How does a small protein grip a surface where a few greasy side chains lie among many charged ones? That is the problem posed by this site on a carrier domain-containing protein from Gammaproteobacteria. Valine, proline and phenylalanine offer nonpolar surface, while the aspartates, glutamates and arginine nearby are costly to pull away from water.

The target sequence: MTTKLCTATLVEQIASFIAAKTPEFSIDAHRDTSFSSLGLDSADHVRLSTLIEDQLSVEVDPTLAFDYPTINALIAHLEQRFGTQAGEPS

The starting design, an 88-residue minibinder: SYLERQAARLRERVRRILEAGGPDADERITIAILRFFKLQYDLNSSRPALLRLRDIVDEVAENSGLSQDAIDAIRTLVRREVARKLAQ

Predicted complex (target, then binder):
């Protein structure tokens, strides 16, 4: 089954993961805040990479959350890599 | 072999990070392990090589001073990726 990247679903999954760790998390306020600043440790970064691999059913770099350490950076990278239907804010 | 030479370089890098210490040491060690894993995962397709790769990563993670939670996260990711490639 070829992955159809649904950006909204992926963002919801990432936000739910962060909110479970950081009750003060607000998606509207923290899209450009680093995962480390949000209180996520190294295990959390690894688990985010695993979550993304699971959602996309594709081979994903296991250091994604370290290399693209905000929601916006991560989503932008994944959209570029997989060519989603998503619009492009500019 | 290339896999074993790169494993030796990873062990030395992890040792140096542990010796230097600092607040980011576990993050730097985690990244080093995962980048090693990804590189070797992409280069190896045989079952013996992939199983050896899994075992190397497990050994390095267990000897790297990482928290058990970080070791478990790495192990889970590595096992899923290796199993997925072996199923193809």
């Amino acid at each position: 089954m070829t992955t159809k990247l649904c950006t909204a679903t992926l963002v919801e999954q990432i936000a739910s993961f962060i909110a479970a760790k950081t009750p003060e998390f607000s998606i509207d306020a923290h899209r450009d805040t680093s995962f480390s600043s949000l209180g996520l440790d190294s295990a959390d970064h690894v688990r985010l990479s695993t979550l993304i691999e699971d959602q996309l059913s594709v081979e994903v770099d296991p250091t994604l959350a370290f290399d693209y350490p905000t929601i916006n950076a991560l989503i932008a990278h994944l959209e570029q890599r997989f060519g989603t239907q998503a619009g492009e804010p500019s | 072999s290339y896999l074993e030479r790169q494993a030796a370089r990873l062990r030395e890098r992890v040792r140096r990070i542990l010796e230097a210490g600092g607040p980011d040491a576990d993050e730097r060690i985690t990244i080093a392990i995962l980048r090693f894993f990804k590189l070797q995962y992409d280069l190896n397709s045989s079952r013996p090589a992939l199983l050896r790769l899994r075992d190397i990563v497990d050994e390095v993670a267990e000897n790297s001073g990482l928290s058990q939670d970080a070791i478990d996260a790495i192990r889970t990711l590595v096992r899923r990726e290796v199993a997925r490639k072996l199923a193809q």

The binder meets the target with its helices 2 and 4. Each variant is built on the best design so far, called the incumbent, and compared with it. All the structures and binding outcomes here are computed, and none has been measured.

## Variant 1: K38L

Q: On binder helix 2, K38 forms a salt bridge with target D61 and rests against target P62. Is predicted binding better after K38L, or not?

A: Not. It's far worse, and the binder has no reliable placement. Leucine offers nonpolar surface but cannot pair with a carboxylate, so the likely cost is leaving target D61 without a polar partner.

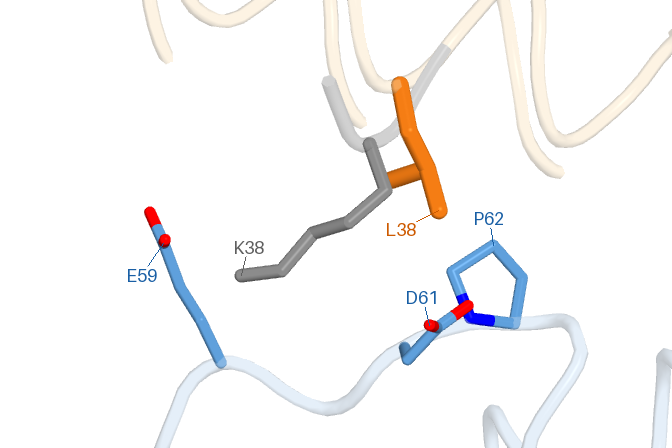
K38L beside target E59, D61 and P62, with the old side chain gray, the new one orange and target residues blue. Each close-up shows one of several predicted models, with close polar atoms joined by dashes; some don't hold up in repeat predictions, and the text doesn't count them.

## Variant 2: L34F, L77M, E81D

Q: L34 on helix 2 touches target P62 and T63. On helix 4, L77 touches target V46 and P62, and E81 sits near the like-charged target E53. How does binding respond to L34F, L77M and E81D?

A: Predicted binding is severely impaired, with no clear bound arrangement. Reshaping both leucines that meet target P62 may spoil a close fit, though no single substitution can be blamed.

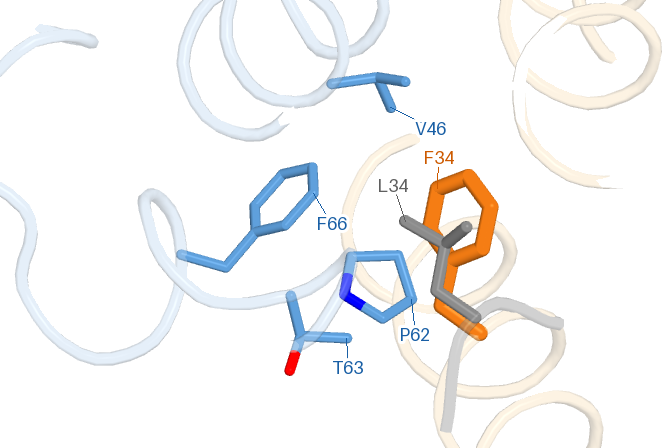
L34F with target V46, P62, T63 and F66.

## Variant 3: L34E, D69N, E81D

Q: L34 lies against target P62 and T63, and E81 near target E53. D69, on helix 4, sits close to target D41, touches target A43, and holds target R47 by a salt bridge and a backbone hydrogen bond. Is the L34E, D69N, E81D variant expected to keep, gain or lose binding?

A: Likely to lose a great deal. The binder docks differently, and none of the three new residues keeps a consistent contact. A charge where leucine met nonpolar surface is a plausible culprit, but its effect is not isolated.

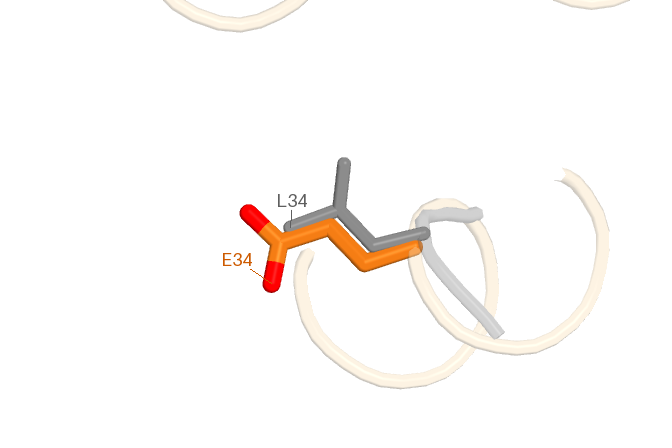
L34E, with the old binder laid onto the new pose and no target residue near enough to draw.

## Variant 4: K38H, Y41R, D72Q

Q: K38 pairs with target D61 and touches target P62, its helix 2 neighbour Y41 leans on target E59, and D72 on helix 4 grazes target R47. Is binding better after K38H, Y41R and D72Q?

A: Not better; the prediction is about unchanged, and the incumbent stays. H38 hydrogen-bonds to target D61 and still meets target P62, while R41 forms a salt bridge with target E59. Q72 makes no lasting contact, and binder R80 now touches target T50. Histidine may preserve the polar partnership that leucine cannot, although R41 could be compensating.

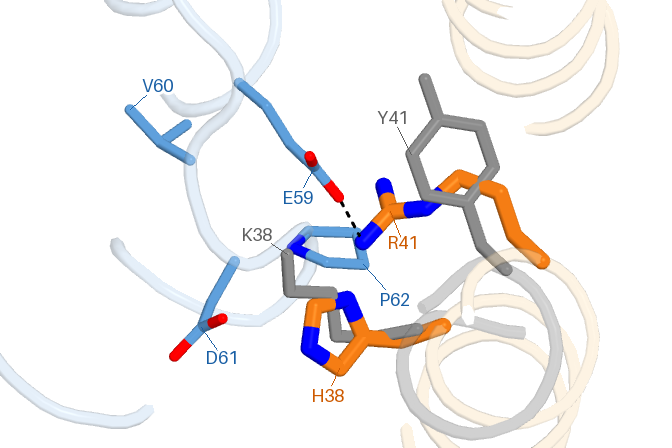
K38H and Y41R with target E59, V60, D61 and P62.

## Variant 5: L34P

Q: L34 reaches target P62 and T63 from within helix 2. What is the binding outcome of L34P?

A: Greatly impaired binding is predicted, without a dependable pose. Proline lacks the backbone amide hydrogen that a helix uses, so it probably distorts helix 2 as well as removing leucine's packing.

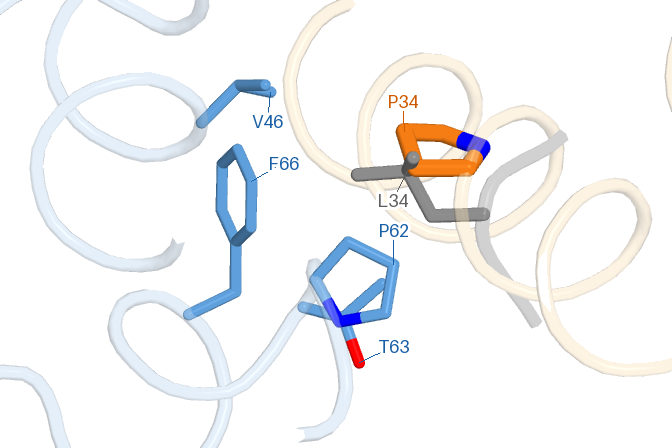
L34P with target V46, P62, T63 and F66.

## Variant 6: A70D, L77V, R84V

Q: Along helix 4, A70 brushes target A43 and L77 meets target V46 and P62. R84 pairs with target E53, touches target E59 and hydrogen-bonds to the backbone of target V58. Should A70D, L77V and R84V keep, gain or lose binding?

A: They are predicted to lose it heavily. D70 hydrogen-bonds to the backbone of target A43 but approaches the negative target D41. V77 reaches only target P62, and V84 lets go. Binder L34 picks up target V46, while D69 loses its backbone bond to target R47 and A73 its packing there. Repulsion and shorter side chains may both contribute.

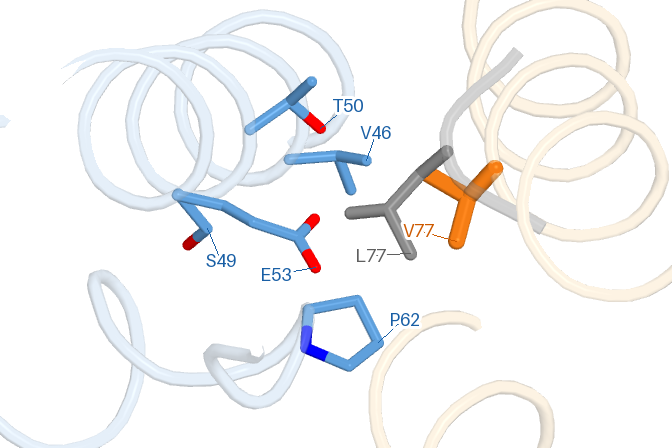
L77V with target V46, S49, T50, E53 and P62.

## Variant 7: R35S, K38I, R84M

Q: R35 and K38 on helix 2, and R84 on helix 4, form salt bridges with target D67, D61 and E53 respectively. Is binding better after R35S, K38I and R84M, or not?

A: Not. It's predicted to be far worse, and no convincing pose emerges. Removing three positive charges that face an acidic surface is the likely cause, though their shares are unknown.

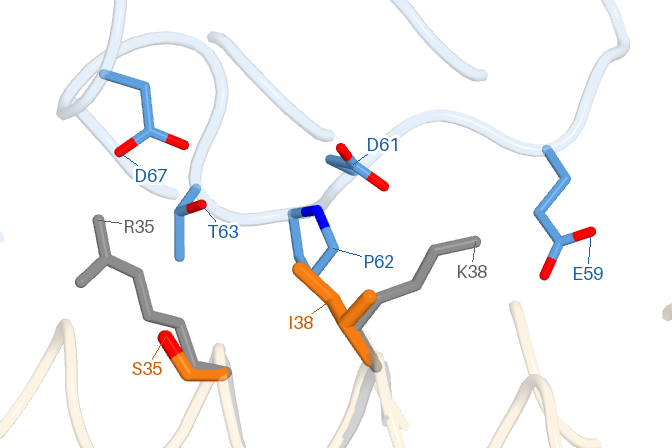
K38I and R35S, laid onto the earlier design's pose, with target E59, D61, P62, T63 and D67.

## Variant 8: A70T

Q: A70, early in helix 4, makes only glancing contact with target A43. How would you characterise binding after A70T?

A: Improved, by prediction, and this variant becomes the incumbent. T70 lightly touches both target S42 and A43. A slightly larger side chain may fill spare room, but such faint contacts do not fully explain the gain.

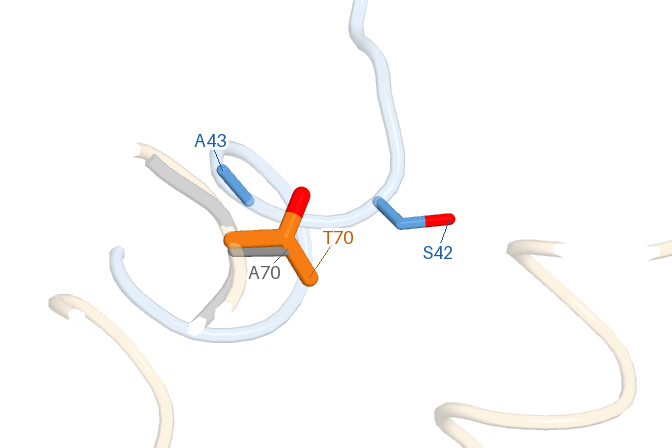
A70T with target S42 and A43.

## Variant 9: E27Y, D72K, R84V

Q: E27 on helix 2 rests on target F66, D72 skims target R47, and R84 pairs with target E53. Is binding expected to hold, rise or fall with E27Y, D72K and R84V?

A: Likely to hold, so the incumbent remains. Y27 spans target H45 and F66, binder L34 also reaches that phenylalanine, and K72 only skims target R47. V84 makes no lasting contact. Either the R84 salt bridge is dispensable or the added packing offsets its loss.

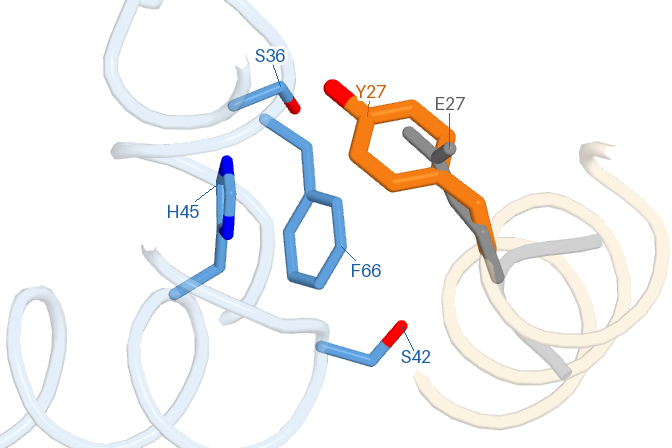
E27Y with target S36, S42, H45 and F66.

## Variant 10: R5E, T70N, T76D

Q: T70 brushes target S42 and A43, while R5 on helix 1 and T76 on helix 4 have no regular target partner. Do R5E, T70N and T76D make binding better?

A: Not better; predicted binding is much the same, and none is kept. N70 settles against target A43 as binder D69 loses that contact, perhaps an even trade. D76 grazes target T50, and E5 stays clear.

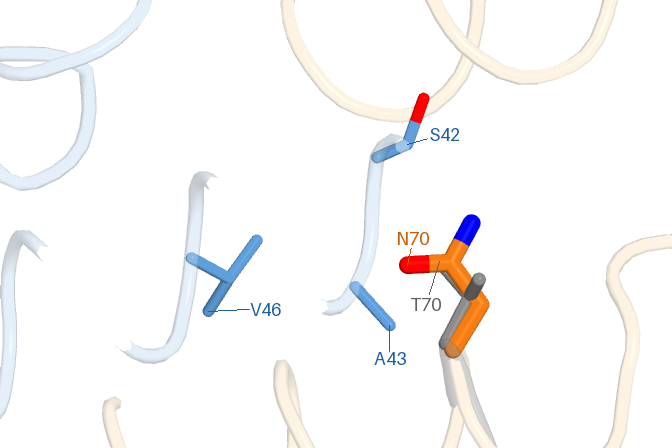
T70N with target S42, A43 and V46.

## Variant 11: T70F

Q: T70 sits lightly against target S42 and A43. What does T70F do to binding?

A: It sharply impairs predicted binding, leaving no trustworthy pose. Since alanine, threonine and asparagine all fit here, the aromatic ring is probably too large for the space.

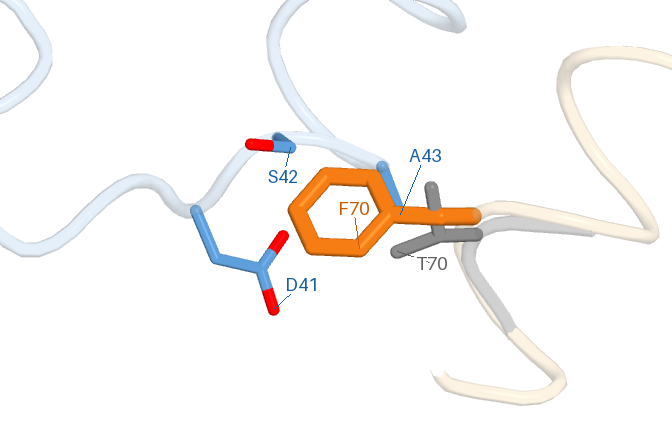
T70F, laid onto the earlier design's pose, with target D41, S42 and A43.

## Variant 12: L51E, T70A, E81R

Q: L51 on helix 3 is off the interface, T70 grazes target S42 and A43, and E81 lies near target E53 and E59. Is the L51E, T70A, E81R variant expected to keep, gain or lose binding?

A: Likely to gain, and it becomes the incumbent. R81 lies against both target glutamates, forms a salt bridge with target E53 and hydrogen-bonds to the backbone of target V60. E51 makes no steady contact, and A70 just reaches target A43.

Nearby, binder K38 gives up a salt bridge with target E59 and packs against target D61. Target E59 gains a hydrogen bond from binder Y41 and no longer sits close to binder D42. Turning repulsion into attraction at position 81 is the likeliest explanation, though it is not tested alone.

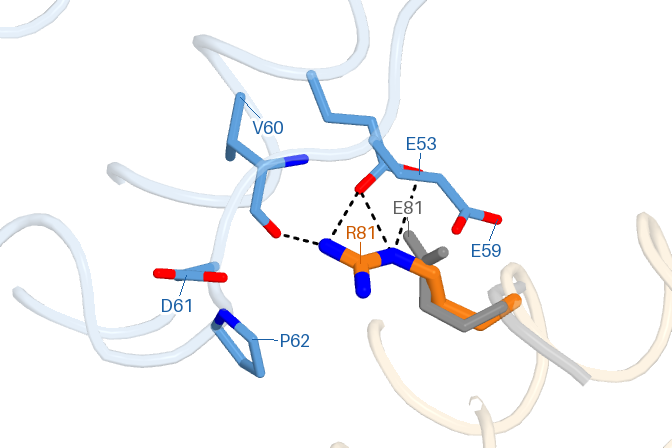
E81R with target E53, E59, V60, D61 and P62.

## Variant 13: L18A, L39K, D69N

Q: L18 on helix 1 and L39 on helix 2 do not engage the target. D69 touches target A43 and pairs with target R47, close to target D41. Is binding better after L18A, L39K and D69N?

A: No, it is about unchanged in the prediction, and the incumbent stands. A18 and K39 remain uninvolved. N69 keeps the packing and backbone bond, and a hydrogen bond to target R47 replaces the salt bridge. Relief of repulsion from target D41 may balance the lost attraction.

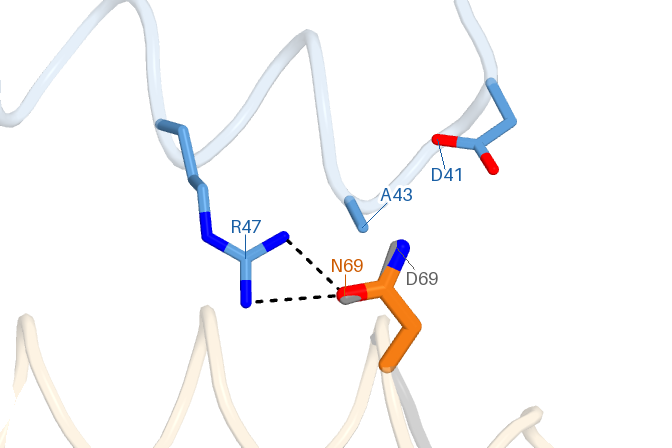
D69N with target D41, A43 and R47.

## Variant 14: D69W

Q: D69 meets target A43 and holds target R47 through both charge and backbone. How does binding fare with D69W?

A: Predicted binding is impaired. W69 lies against target A43 and R47 and retains the backbone bond, but the salt bridge is gone. Given that asparagine is tolerated, the cost probably comes from bulk or from losing any polar side-chain link to the arginine.

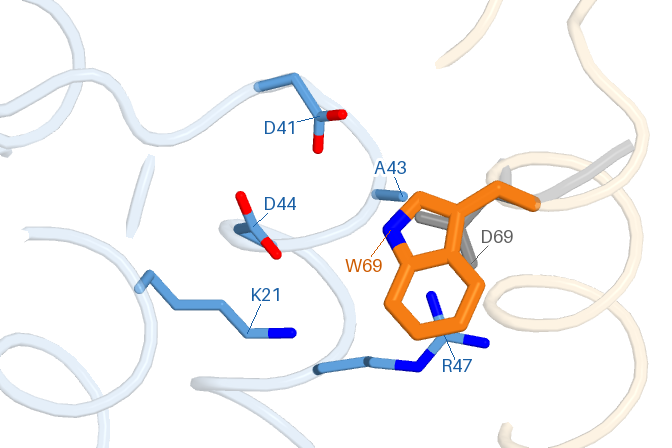
D69W with target K21, D41, A43, D44 and R47.

## Variant 15: E51L, A70T, R81K

Q: E51 has no target partner, A70 brushes target A43, and R81 engages target E53, E59 and the V60 backbone. Should we expect E51L, A70T and R81K to keep, gain or lose binding?

A: A gain is predicted, and all three pass into the new incumbent. K81 forms salt bridges with both target E53 and E59 and keeps the backbone bond. T70 again grazes target S42 and A43, L51 stays off the interface, and binder K38 loses its packing against target D61. The double bridge may help, but A70T has already helped alone, so lysine cannot simply take the credit.

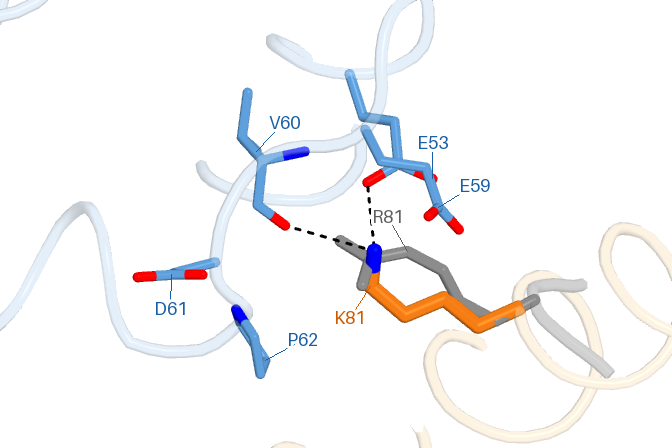
R81K with target E53, E59, V60, D61 and P62.

## Variant 16: E27R, T70N, I71V

Q: E27 leans on target F66, T70 skims target S42 and A43, and I71 on helix 4 has no steady target contact. Is binding better after E27R, T70N and I71V, or not?

A: Not better; computed binding is about level, so the incumbent stays. R27 still meets target F66, suggesting that this contact depends little on charge. N70 packs against target S42 and A43, and V71 stays clear. Any benefit may be cancelled as binder R35 loses its bridge to target D67 and D69 its contact with target A43.

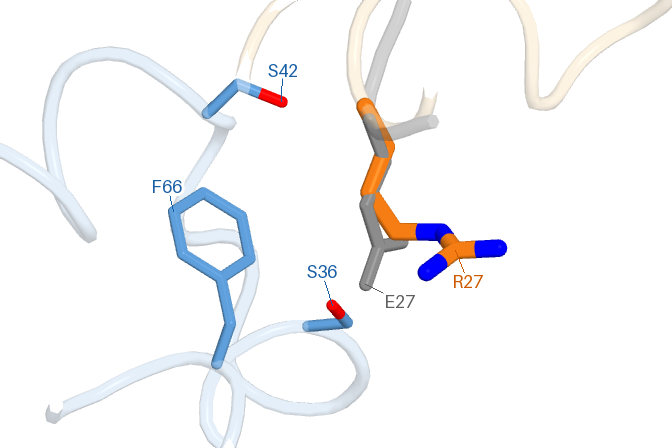
E27R with target S36, S42 and F66.

## Variant 17: K81M

Q: K81 bridges target E53 and E59 and hydrogen-bonds to the backbone of target V60. What is the binding outcome of K81M?

A: Impaired binding is predicted. M81 merely rests against target E59. Methionine has roughly lysine's shape without its charged tip, which suggests that the charge and hydrogen bonding are what count here.

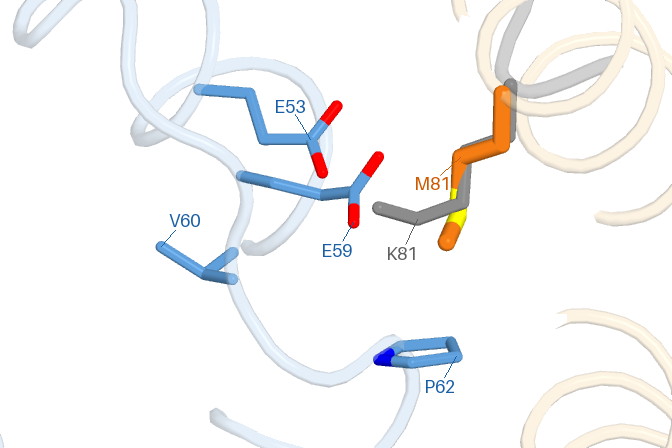
K81M with target E53, E59, V60 and P62.

## The best design and what the target wants

The best design overall is variant 15: SYLERQAARLRERVRRILEAGGPDADERITIAILRFFKLQYDLNSSRPALLRLRDIVDEVAENSGLSQDTIDAIRTLVRRKVARKLAQ

It differs from the start only by A70T and E81K, yet its predicted binding is far better, and its interface is modelled with confidence.

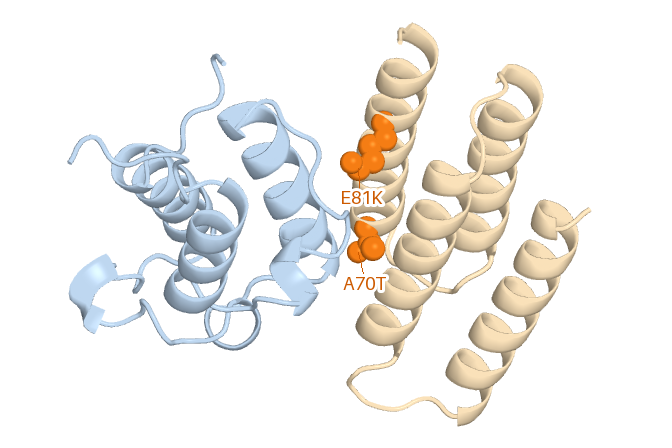
The whole final complex, with the target pale blue, the binder pale orange and the side chains changed by A70T and E81K as orange spheres.

The predictions favor a nonpolar centre, with binder L34 and L77 around target P62, A73 against target A43 and V46, and T30 and I31 on target F66. Every variant that changes L34 or L77 fares far worse, although only L34P is tested alone.

Around that centre, they favor positive or hydrogen-bonding partners for the target's acids. The clearest cases are binder position 38, where lysine or perhaps histidine meets target D61, and position 81, where lysine or arginine meets target E53 and E59. Binder R35, R80 and R84 add salt bridges whose individual worth is unclear. Near target A43, modest polar side chains are preferred: aspartate or asparagine at binder position 69, and threonine at 70, with asparagine tolerated. Position 27 appears permissive.

On the binder, the predictions argue against aliphatic replacements at 38 or 81, an acid at 81, proline at 34, and large aromatic rings at 69 or 70.